A binder for this site on an Aliikangiella acyl-CoA thioesterase faces a problem of mixed chemistry. It has to satisfy the backbone hydrogen-bonding groups of an exposed strand edge while fitting against a helix studded with aromatic and charged side chains.

Target: MDAFNHINNTVYFRYFENARIEYFERTNINALMQKTKIGPILGETECKYLAPLTYPDKITVGAKVTEIKEKRFSQHYEVFSHKMNKVVAKGRGEIVYFNYADAQTCRIPDEILAAIDRLENQVAGER

Starting minibinder: MTREEAAEEMYEESKKRDVNLTREEVENYLDAVEKSGEKYPTIAPALINEDGEEVPAYIIAQYR

This is the structural model for those sequences.
């Protein structure tokens, strides 16, 4: 059976954004940005479409950091359909650290690096 | 965190977002993550509407 009322492909980038925002909240990226004007800018993003979503559905969007450089980090995203019980899309975001007062790229603050490390080491069954 | 801790956090986050995942839906997701061999990601559950927009992810943010 083909999907009915399947979701427009561009909406998946908004799904990735939901998980990215939650990640930024948990690592205090947004709070530091408001305080210092040093924060992230999305440099590029991509999506691989694996299966069409159909309404109604519940989804879970996951985000994790896969690579950290001095001035940027990469995130991997997955959209899981609870109706289909599988991942239906995968994505990537390149987040560049930026000083908005100077309009220049900058180093990721040490406190943000520490927060990312702490969050990424919170996994079941790992020390 | 343990699997039980991850499941409870996901369940609680889904309620905060008014998605209301069941315990079974949470366990199914965690099974999929563990099958892939990946660490548990930071998650954002969502309902989707007829237009494919998330309901109520932005509304949940207003409670913070």
């Amino acid at each position: 059976m083909d999907a009915f009322n399947h979701i427009n492909n561009t909406v998946y980038f908004r799904y990735f954004e939901n998980a990215r925002i939650e990640y930024f909240e948990r690592t205090n990226i947004n709070a530091l940005m408001q305080k210092t004007k040093i924060g992230p800018i999305l440099g590029e993003t991509e999506c691989k479409y694996l299966a069409p979503l159909t309404y109604p559905d519940k989804i879970t969007v996951g985000a994790k950091v896969t690579e950290i450089k001095e001035k940027r980090f990469s995130q991997h995203y997955e959209v899981f359909s609870h109706k289909m019980n599988k991942v239906v899309a995968k994505g990537r975001g390149e987040i560049v650290y930026f000083n908005y007062a100077d309009a220049q790229t900058c180093r990721i603050p040490d406190e943000i690096l520490a927060a990312i490390d702490r969050l990424e080491n919170q996994v079941a069954g790992e020390r | 965190m343990t699997r039980e801790e991850a499941a409870e956090e996901m369940y609680e986050e889904s309620k905060k977002r008014d998605v209301n995942l069941t315990r079974e839906e949470v366990e199914n997701y965690l099974d999929a993550v563990e099958k892939s061999g990946e660490k548990y990601p930071t998650i954002a559950p969502a309902l989707i509407n007829e237009d494919g927009e998330e309901v109520p992810a932005y509304i949940i943010a207003q409670y913070r």

All structures and effects on binding here are computed, judged from a model's prediction of the interface rather than measured. The starting binder lays a strand along target Asp57 to Ala63, and its helices cover target Lys58, Thr60 and Phe80. Each trial mutates the parent, the best binder so far.

Q: Binder Glu25, in the second helix, forms a salt bridge with target Lys58, and strand residue Ala46 shares a backbone hydrogen bond with target Ile59. What does Glu25Ile/Ala46Tyr do?

A: The pair is predicted to be very damaging, and the model cannot place the binder reliably. Isoleucine cannot form the salt bridge and tyrosine may crowd the strand, but their effects are not separable.

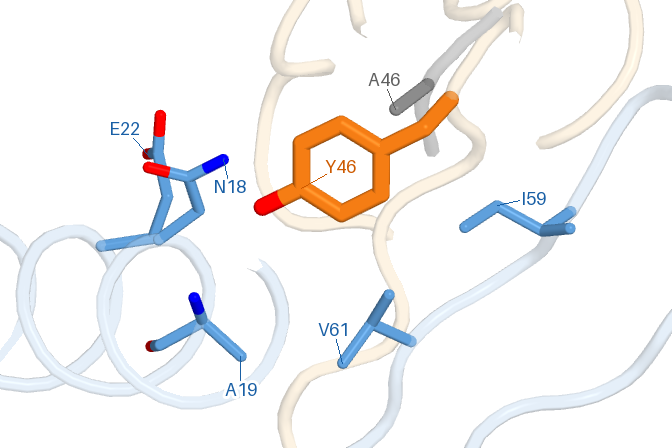
Ala46Tyr near target Asn18, Ile59 and Val61, with the old side chain gray, the new one orange and target residues blue. Each close-up shows one of several predicted models, with close polar atoms joined by dashes; the text goes by what most predictions agree on, which may be fewer bonds.

Q: Binder loop residues Ile59 and Ala61 have no consistent contact with the target. How does Ile59Tyr/Ala61Glu fare?

A: It is predicted to be advantageous and becomes the parent. Neither new side chain settles against the target, so contacts do not explain the gain.

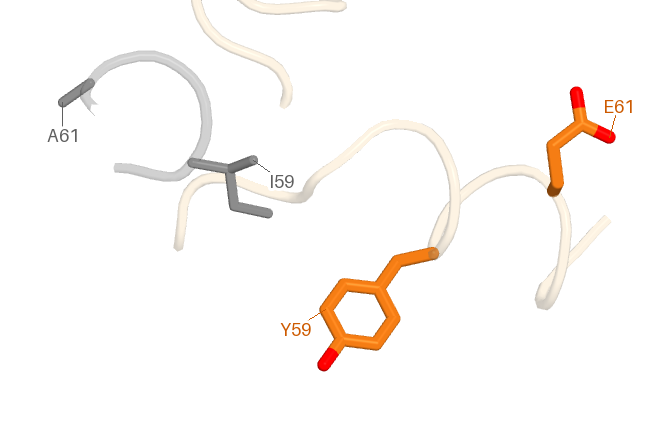
Ile59Tyr/Ala61Glu, with the old binder overlaid on the new pose and no target residue close enough to draw.

Q: Glu9, in the binder's first helix, makes a salt bridge with target Arg26. What follows from Glu9Pro?

A: Severe damage is predicted. The bridge disappears, and proline, which lacks a backbone NH, probably disturbs the helix too.

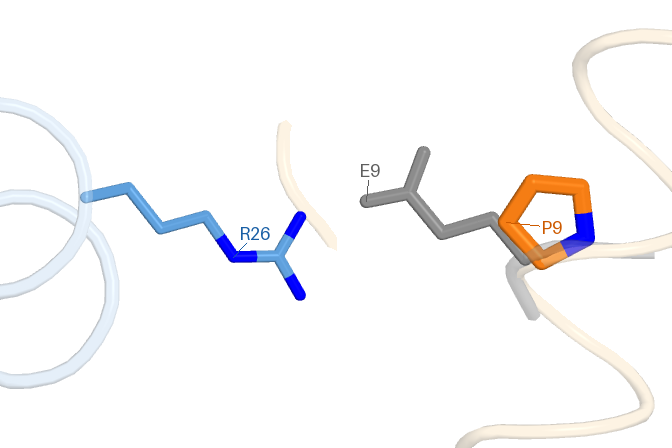
Glu9Pro with target Arg26.

Q: On the binder strand, Ala46 touches target Ile59, while Ile48 meets target Ile7, Tyr15, Leu53, Asp57 and Ile59. What about Ala46Leu/Ile48Val?

A: Predicted to be highly advantageous, this pair is carried forward. Leu46 reaches target Tyr15 and Asn18 as well as Ile59, Val48 gives up target Tyr15 and Leu53, and both keep their backbone hydrogen bonds. Binder Glu54 loses its hydrogen bond to target Asn18. Redistributing the nonpolar bulk may fill this patch better, though neither mutation can be credited alone.

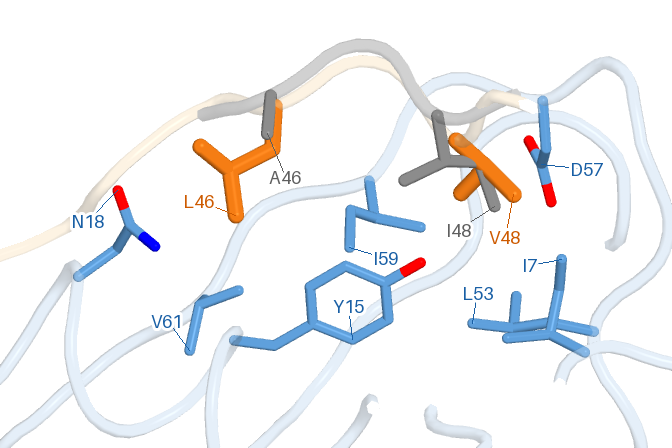
Ala46Leu/Ile48Val among target Ile7, Tyr15, Asn18, Asp57 and Ile59.

Q: Binder Leu46 now lies against target Tyr15, Asn18 and Ile59, whereas loop residue Tyr63 has no stable contact. Where does Leu46Tyr/Tyr63Leu lead?

A: The combination is predicted to be strongly damaging. The binder shifts, Tyr46 trades target Tyr15 for Val61, and Leu63 finds no partner. A rigid ring may fit poorly at 46, which agrees with the first trial, although a second mutation clouds both results.

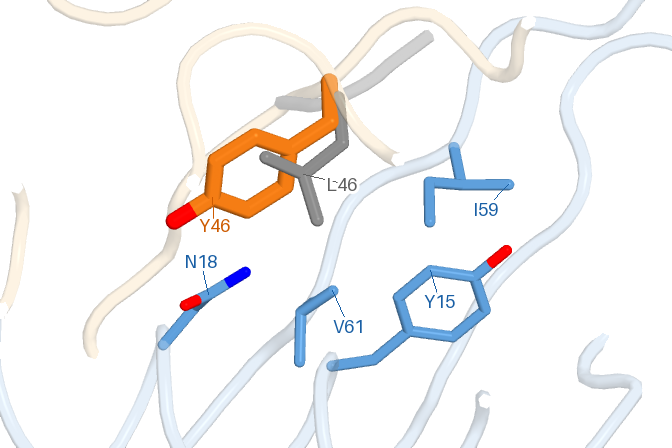
Leu46Tyr beside target Tyr15, Asn18, Ile59 and Val61.

Q: Binder strand residue Thr42 touches target Glu22 and Tyr23 and hydrogen-bonds to the backbone at target Ala19 and Ala63. Binder Leu47 only grazes target Asp57 and Lys58. What happens with Thr42Leu/Leu47Ile?

A: This is predicted to be very damaging. Leu42 loses those hydrogen bonds and merely brushes target Arg26 and Val123, while Ile47 hardly reaches target Ile59. The start of the strand seems to lose its anchor.

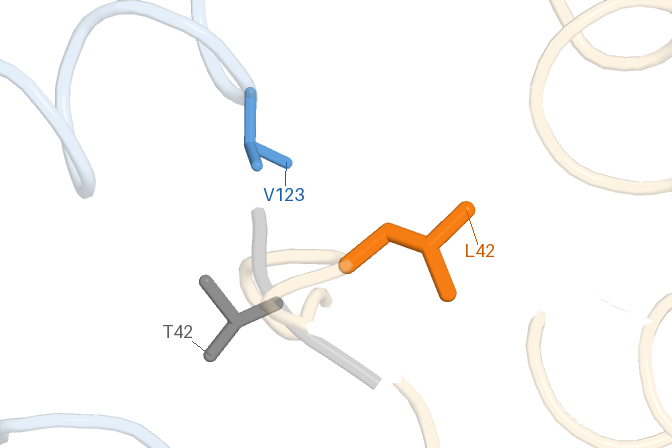
Thr42Leu near target Val123, with the old binder overlaid on the new pose.

Q: Binder Asn28, in the second helix, skims target Phe80 and Asn85. Loop residue Tyr40 rests along target Gly62 to Lys64 and hydrogen-bonds to target His76 and Glu78. How does Asn28Asp/Tyr40Lys compare?

A: It is predicted to be severely damaging, leaving no dependable pose. Losing the ring and its hydrogen bonds is a plausible cause, but the new charge at 28 could contribute.

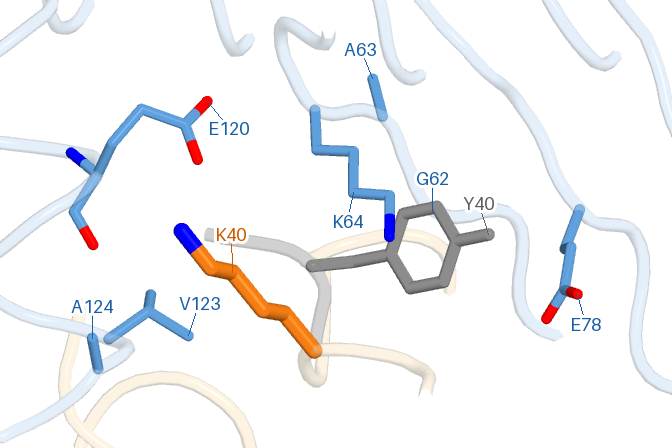
Tyr40Lys, overlaid on the parent's pose, near target Gly62, Lys64 and Glu78.

Q: Pro41, just before the binder strand, contacts target Tyr23, Lys64, Leu119, Glu120 and Val123. What does Pro41Leu bring?

A: The prediction is heavy damage. Leucine keeps these neighbours except Lys64 and adds a backbone hydrogen bond to target Ala63, so the contacts offer little explanation. Its branched shape may suit this spot poorly.

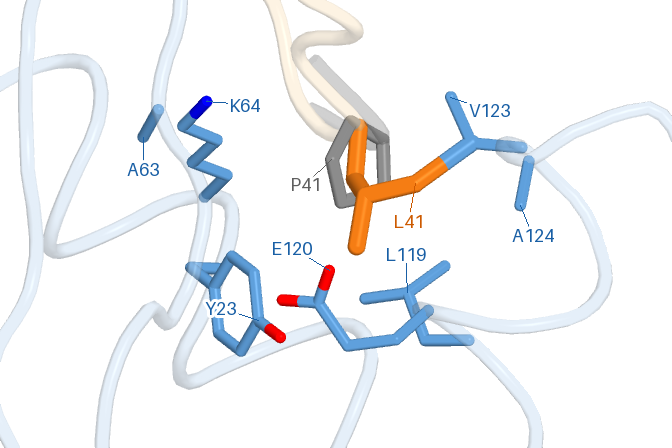
Pro41Leu among target Tyr23, Ala63, Lys64, Leu119 and Val123.

Q: Binder Thr42 sits by target Glu22 and Tyr23, with its hydroxyl bonded to the backbone of target Ala19. What does Thr42Leu do alone?

A: It is predicted to be damaging, though less so than with Leu47Ile. Leu42 keeps the backbone bond to target Ala63 and reaches target Arg26, but has no hydroxyl, and binder Ala44 loses touch with target Asn18 and Ala19. The larger side chain may prop the strand away from the target helix.

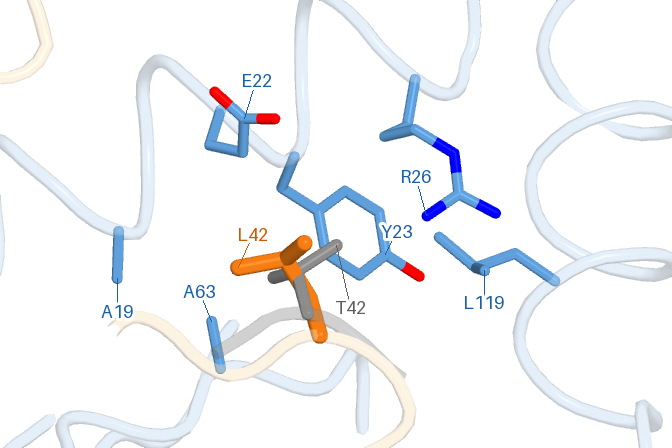
Thr42Leu beside target Ala19, Glu22, Tyr23 and Arg26.

Q: Binder strand residue Leu47 makes only glancing contact with target Asp57 and Lys58. What comes of Leu47Phe?

A: Phenylalanine is predicted to be advantageous and joins the parent. It rests on target Pro56, and as the pose shifts, binder Val48 gains target Tyr55 and binder Ile60 gains target Ile21, while a few peripheral contacts lapse. Aromatic rings often stack well on proline, which may account for the gain.

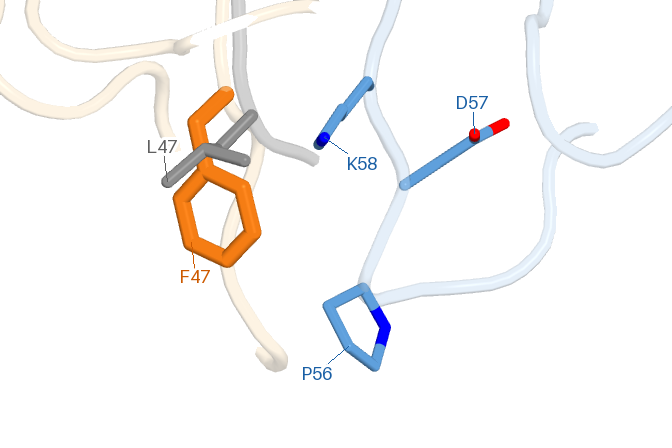
Leu47Phe with target Pro56, Asp57 and Lys58.

Q: Binder Glu13, in the first helix, lies near the like charge of target Glu22, and loop residue Val19 touches target Lys58. What is the effect of Glu13Asp/Val19Leu?

A: The pair is predicted to be highly damaging. The binder moves, Asp13 has no lasting contact, and Leu19 scarcely meets target Lys58. Any relief of repulsion appears outweighed, perhaps by aspartate's weaker helix preference or a poorer loop fit.

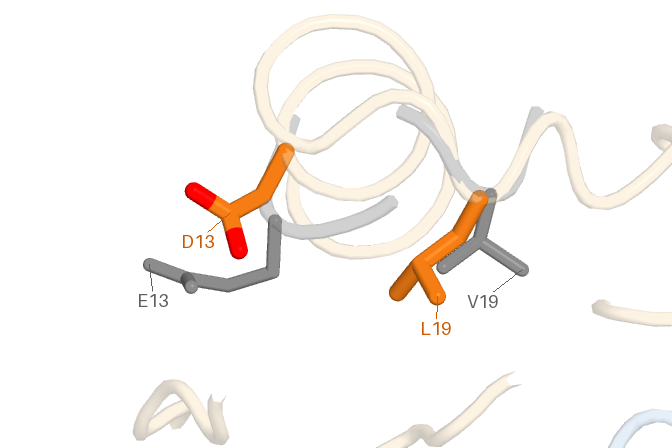
Glu13Asp/Val19Leu, with the old binder overlaid on the new pose and no target residue near enough to show.

Q: Tyr58 and Ile60, in the binder's tail, both lean on target Ile21. How does Tyr58Leu/Ile60Thr turn out?

A: It is predicted to be tolerated, and the parent stays. Leu58 touches target Asn18 instead and Thr60 has no regular partner, suggesting that covering target Ile21 matters little.

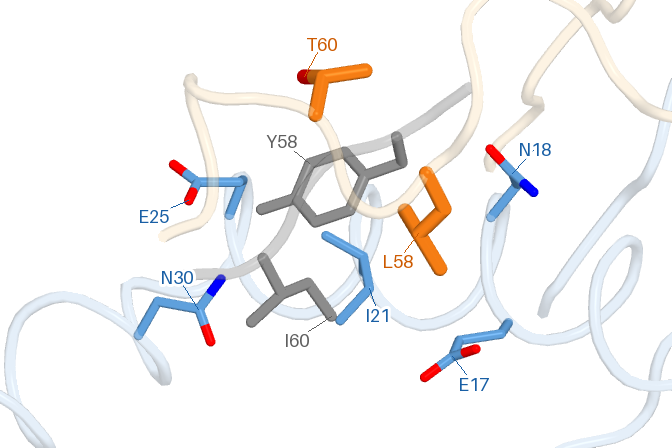
Tyr58Leu/Ile60Thr near target Asn18 and Ile21.

Q: Binder Thr42 still contacts target Glu22 and Tyr23, while loop residue Asp51 just brushes target Met1. What about Thr42Tyr/Asp51Gln?

A: These mutations are predicted to be damaging. Tyr42 touches target Ala19, Glu22 and Arg26, and Gln51 grazes target Tyr55. Binder Glu9 loses its bridge to target Arg26, and binder Glu38 switches from target Lys64 to Lys90. Bulk at 42 is again a suspect, though it is not isolated here.

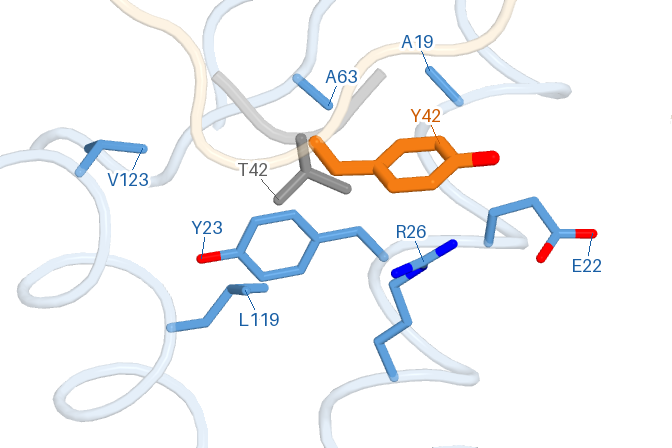
Thr42Tyr beside target Ala19, Glu22, Tyr23 and Arg26.

Q: Binder strand residue Ala44 faces target Asn18 and Ala19 and shares a backbone hydrogen bond with target Val61. What does Ala44Phe do?

A: Damage is predicted. Phe44 keeps those contacts and adds target Glu22, while binder Tyr40 replaces Pro41 against target Gly62. The space beside the target helix probably suits a methyl group better than a ring.

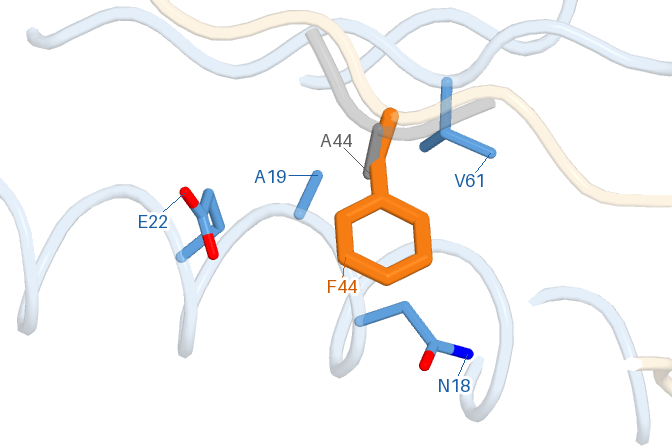
Ala44Phe with target Asn18, Ala19, Glu22 and Val61.

Q: Arg17, in the binder's first helix, forms a salt bridge with target Glu22. What follows from Arg17Gln?

A: This single mutation is predicted to be very damaging. Neutral, shorter glutamine makes no persistent contact, and contacts rearrange around binder Tyr40 and Pro41. The positive charge probably matters both for the bridge and for offsetting binder Glu13 nearby.

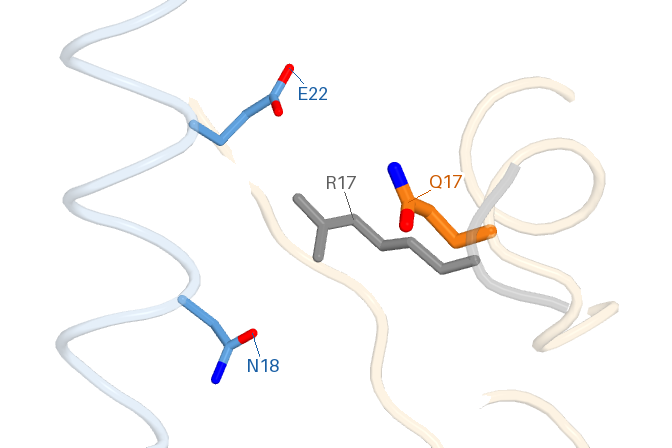
Arg17Gln near target Asn18 and Glu22.

Q: Binder loop residue Lys39 lightly touches target Lys64 and Glu120, and Thr42 lies against target Glu22 and Tyr23. How does Lys39Arg/Thr42Trp fare?

A: It is predicted to be damaging. Arg39 reaches target Val123, and Trp42 hydrogen-bonds to target Glu22 and contacts target Arg26. However, binder Glu9 loses its bridge to that arginine and binder Ala44 leaves target Asn18. Arg39 may contribute, but every larger residue tried at 42 accompanies a loss, which points to crowding.

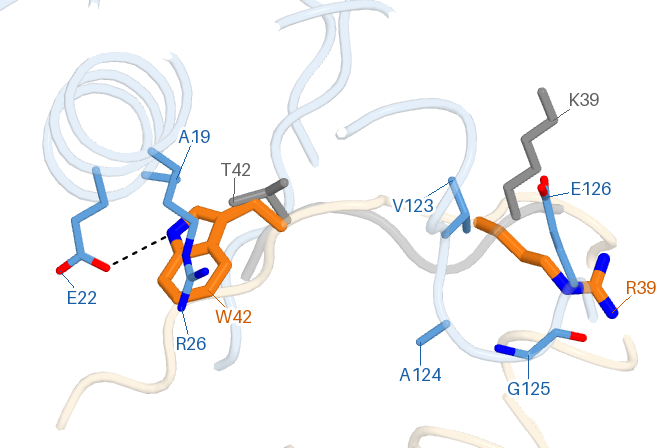
Lys39Arg/Thr42Trp near target Glu22, Arg26 and Val123.

Q: In the binder's loops, Val19 touches target Lys58 and Pro41 now sits on target Gly62. What happens with Val19Asn/Pro41Phe?

A: The result is predicted to be severely damaging, with no trustworthy placement of the binder. A lost nonpolar contact at 19, a bulky ring at 41, or both could be responsible.

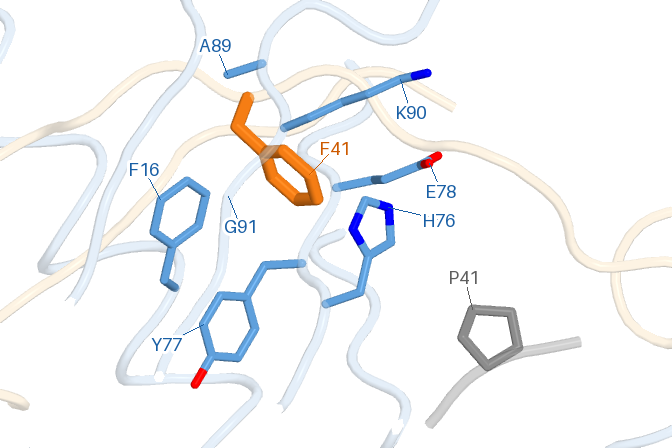
Pro41Phe, overlaid on the parent's pose, near target His76, Glu78 and Lys90.

Q: With binder Pro41 resting on target Gly62, what does Pro41Met do?

A: Methionine is predicted to be tolerated, leaving the parent in place. It extends across target Gly62, Ala63, Lys64 and Glu78, while binder Thr42 loses target Glu22 and binder Ala44 loses target Asn18. Its flexible, unbranched chain may adapt where leucine does not, although leucine was tried in an earlier parent.

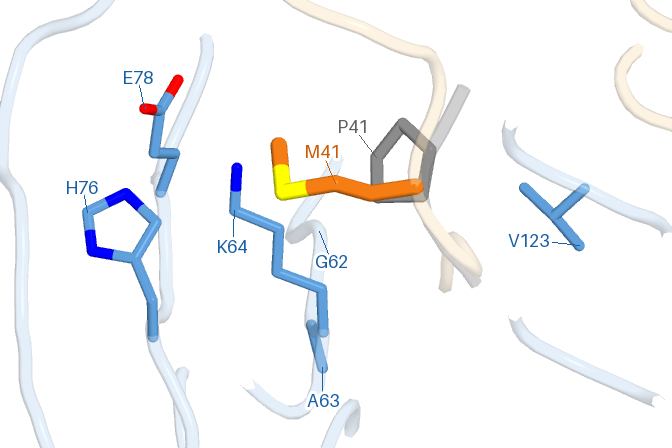
Pro41Met along target Gly62, Ala63, Lys64 and Glu78.

Q: Binder Glu9 bridges to target Arg26, and loop residue Glu50 skims target Tyr55 and Pro56. Where does Glu9Asp/Glu50Trp lead?

A: This pair is predicted to be tolerated and is not adopted. Asp9 preserves the bridge, suggesting that either acid serves, and Trp50 makes only faint contact with target Tyr55.

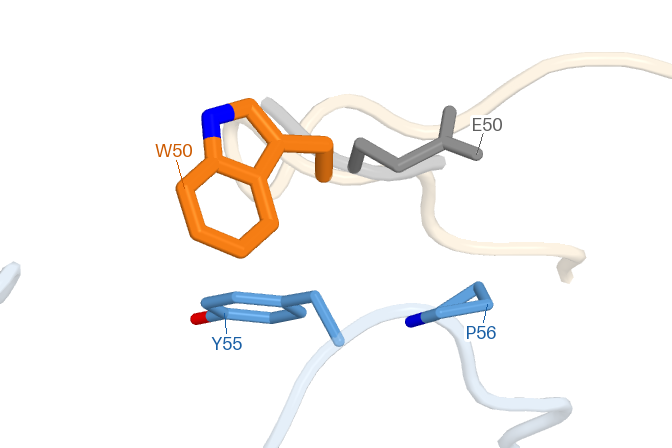
Glu50Trp beside target Tyr55 and Pro56.

The best design overall carries Ala46Leu/Leu47Phe/Ile48Val/Ile59Tyr/Ala61Glu. It is predicted to bind far better than the start, and its modelled interface is confident.

Final binder: MTREEAAEEMYEESKKRDVNLTREEVENYLDAVEKSGEKYPTIAPLFVNEDGEEVPAYYIEQYR

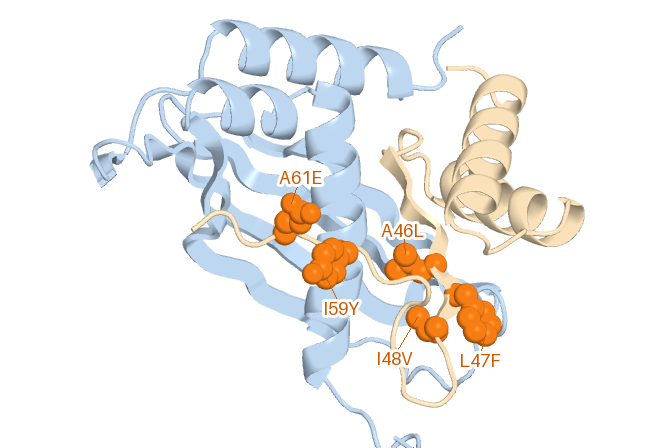
The whole final complex, with the target pale blue, the binder pale orange and side chains that differ from the start as orange spheres.

The predictions favor a binder strand whose positions 42, 44, 46 and 48 pair with the backbone of target Ala63, Val61, Ile59 and Asp57. Its side chains do best small at first, with threonine at 42 and alanine at 44 against the target helix. Leucine at 46 and valine at 48 then cover target Tyr15 and Ile59, and an aromatic ring at 47 meets target Pro56.

Around the strand, they favor binder Arg17 opposite target Glu22, an acid at binder position 9 opposite target Arg26, and proline or methionine at 41. Binder Val19, Glu25 and Tyr40 seem worth keeping, although each was changed only alongside another mutation. Binder positions 50, 58 and 60 look permissive.

The predictions argue against enlarging binder position 42 or 44, leucine at 41, proline at 9, a neutral residue at 17 and, less certainly, tyrosine at 46. At this site, a side chain that touches more of the target often fares no better in the model.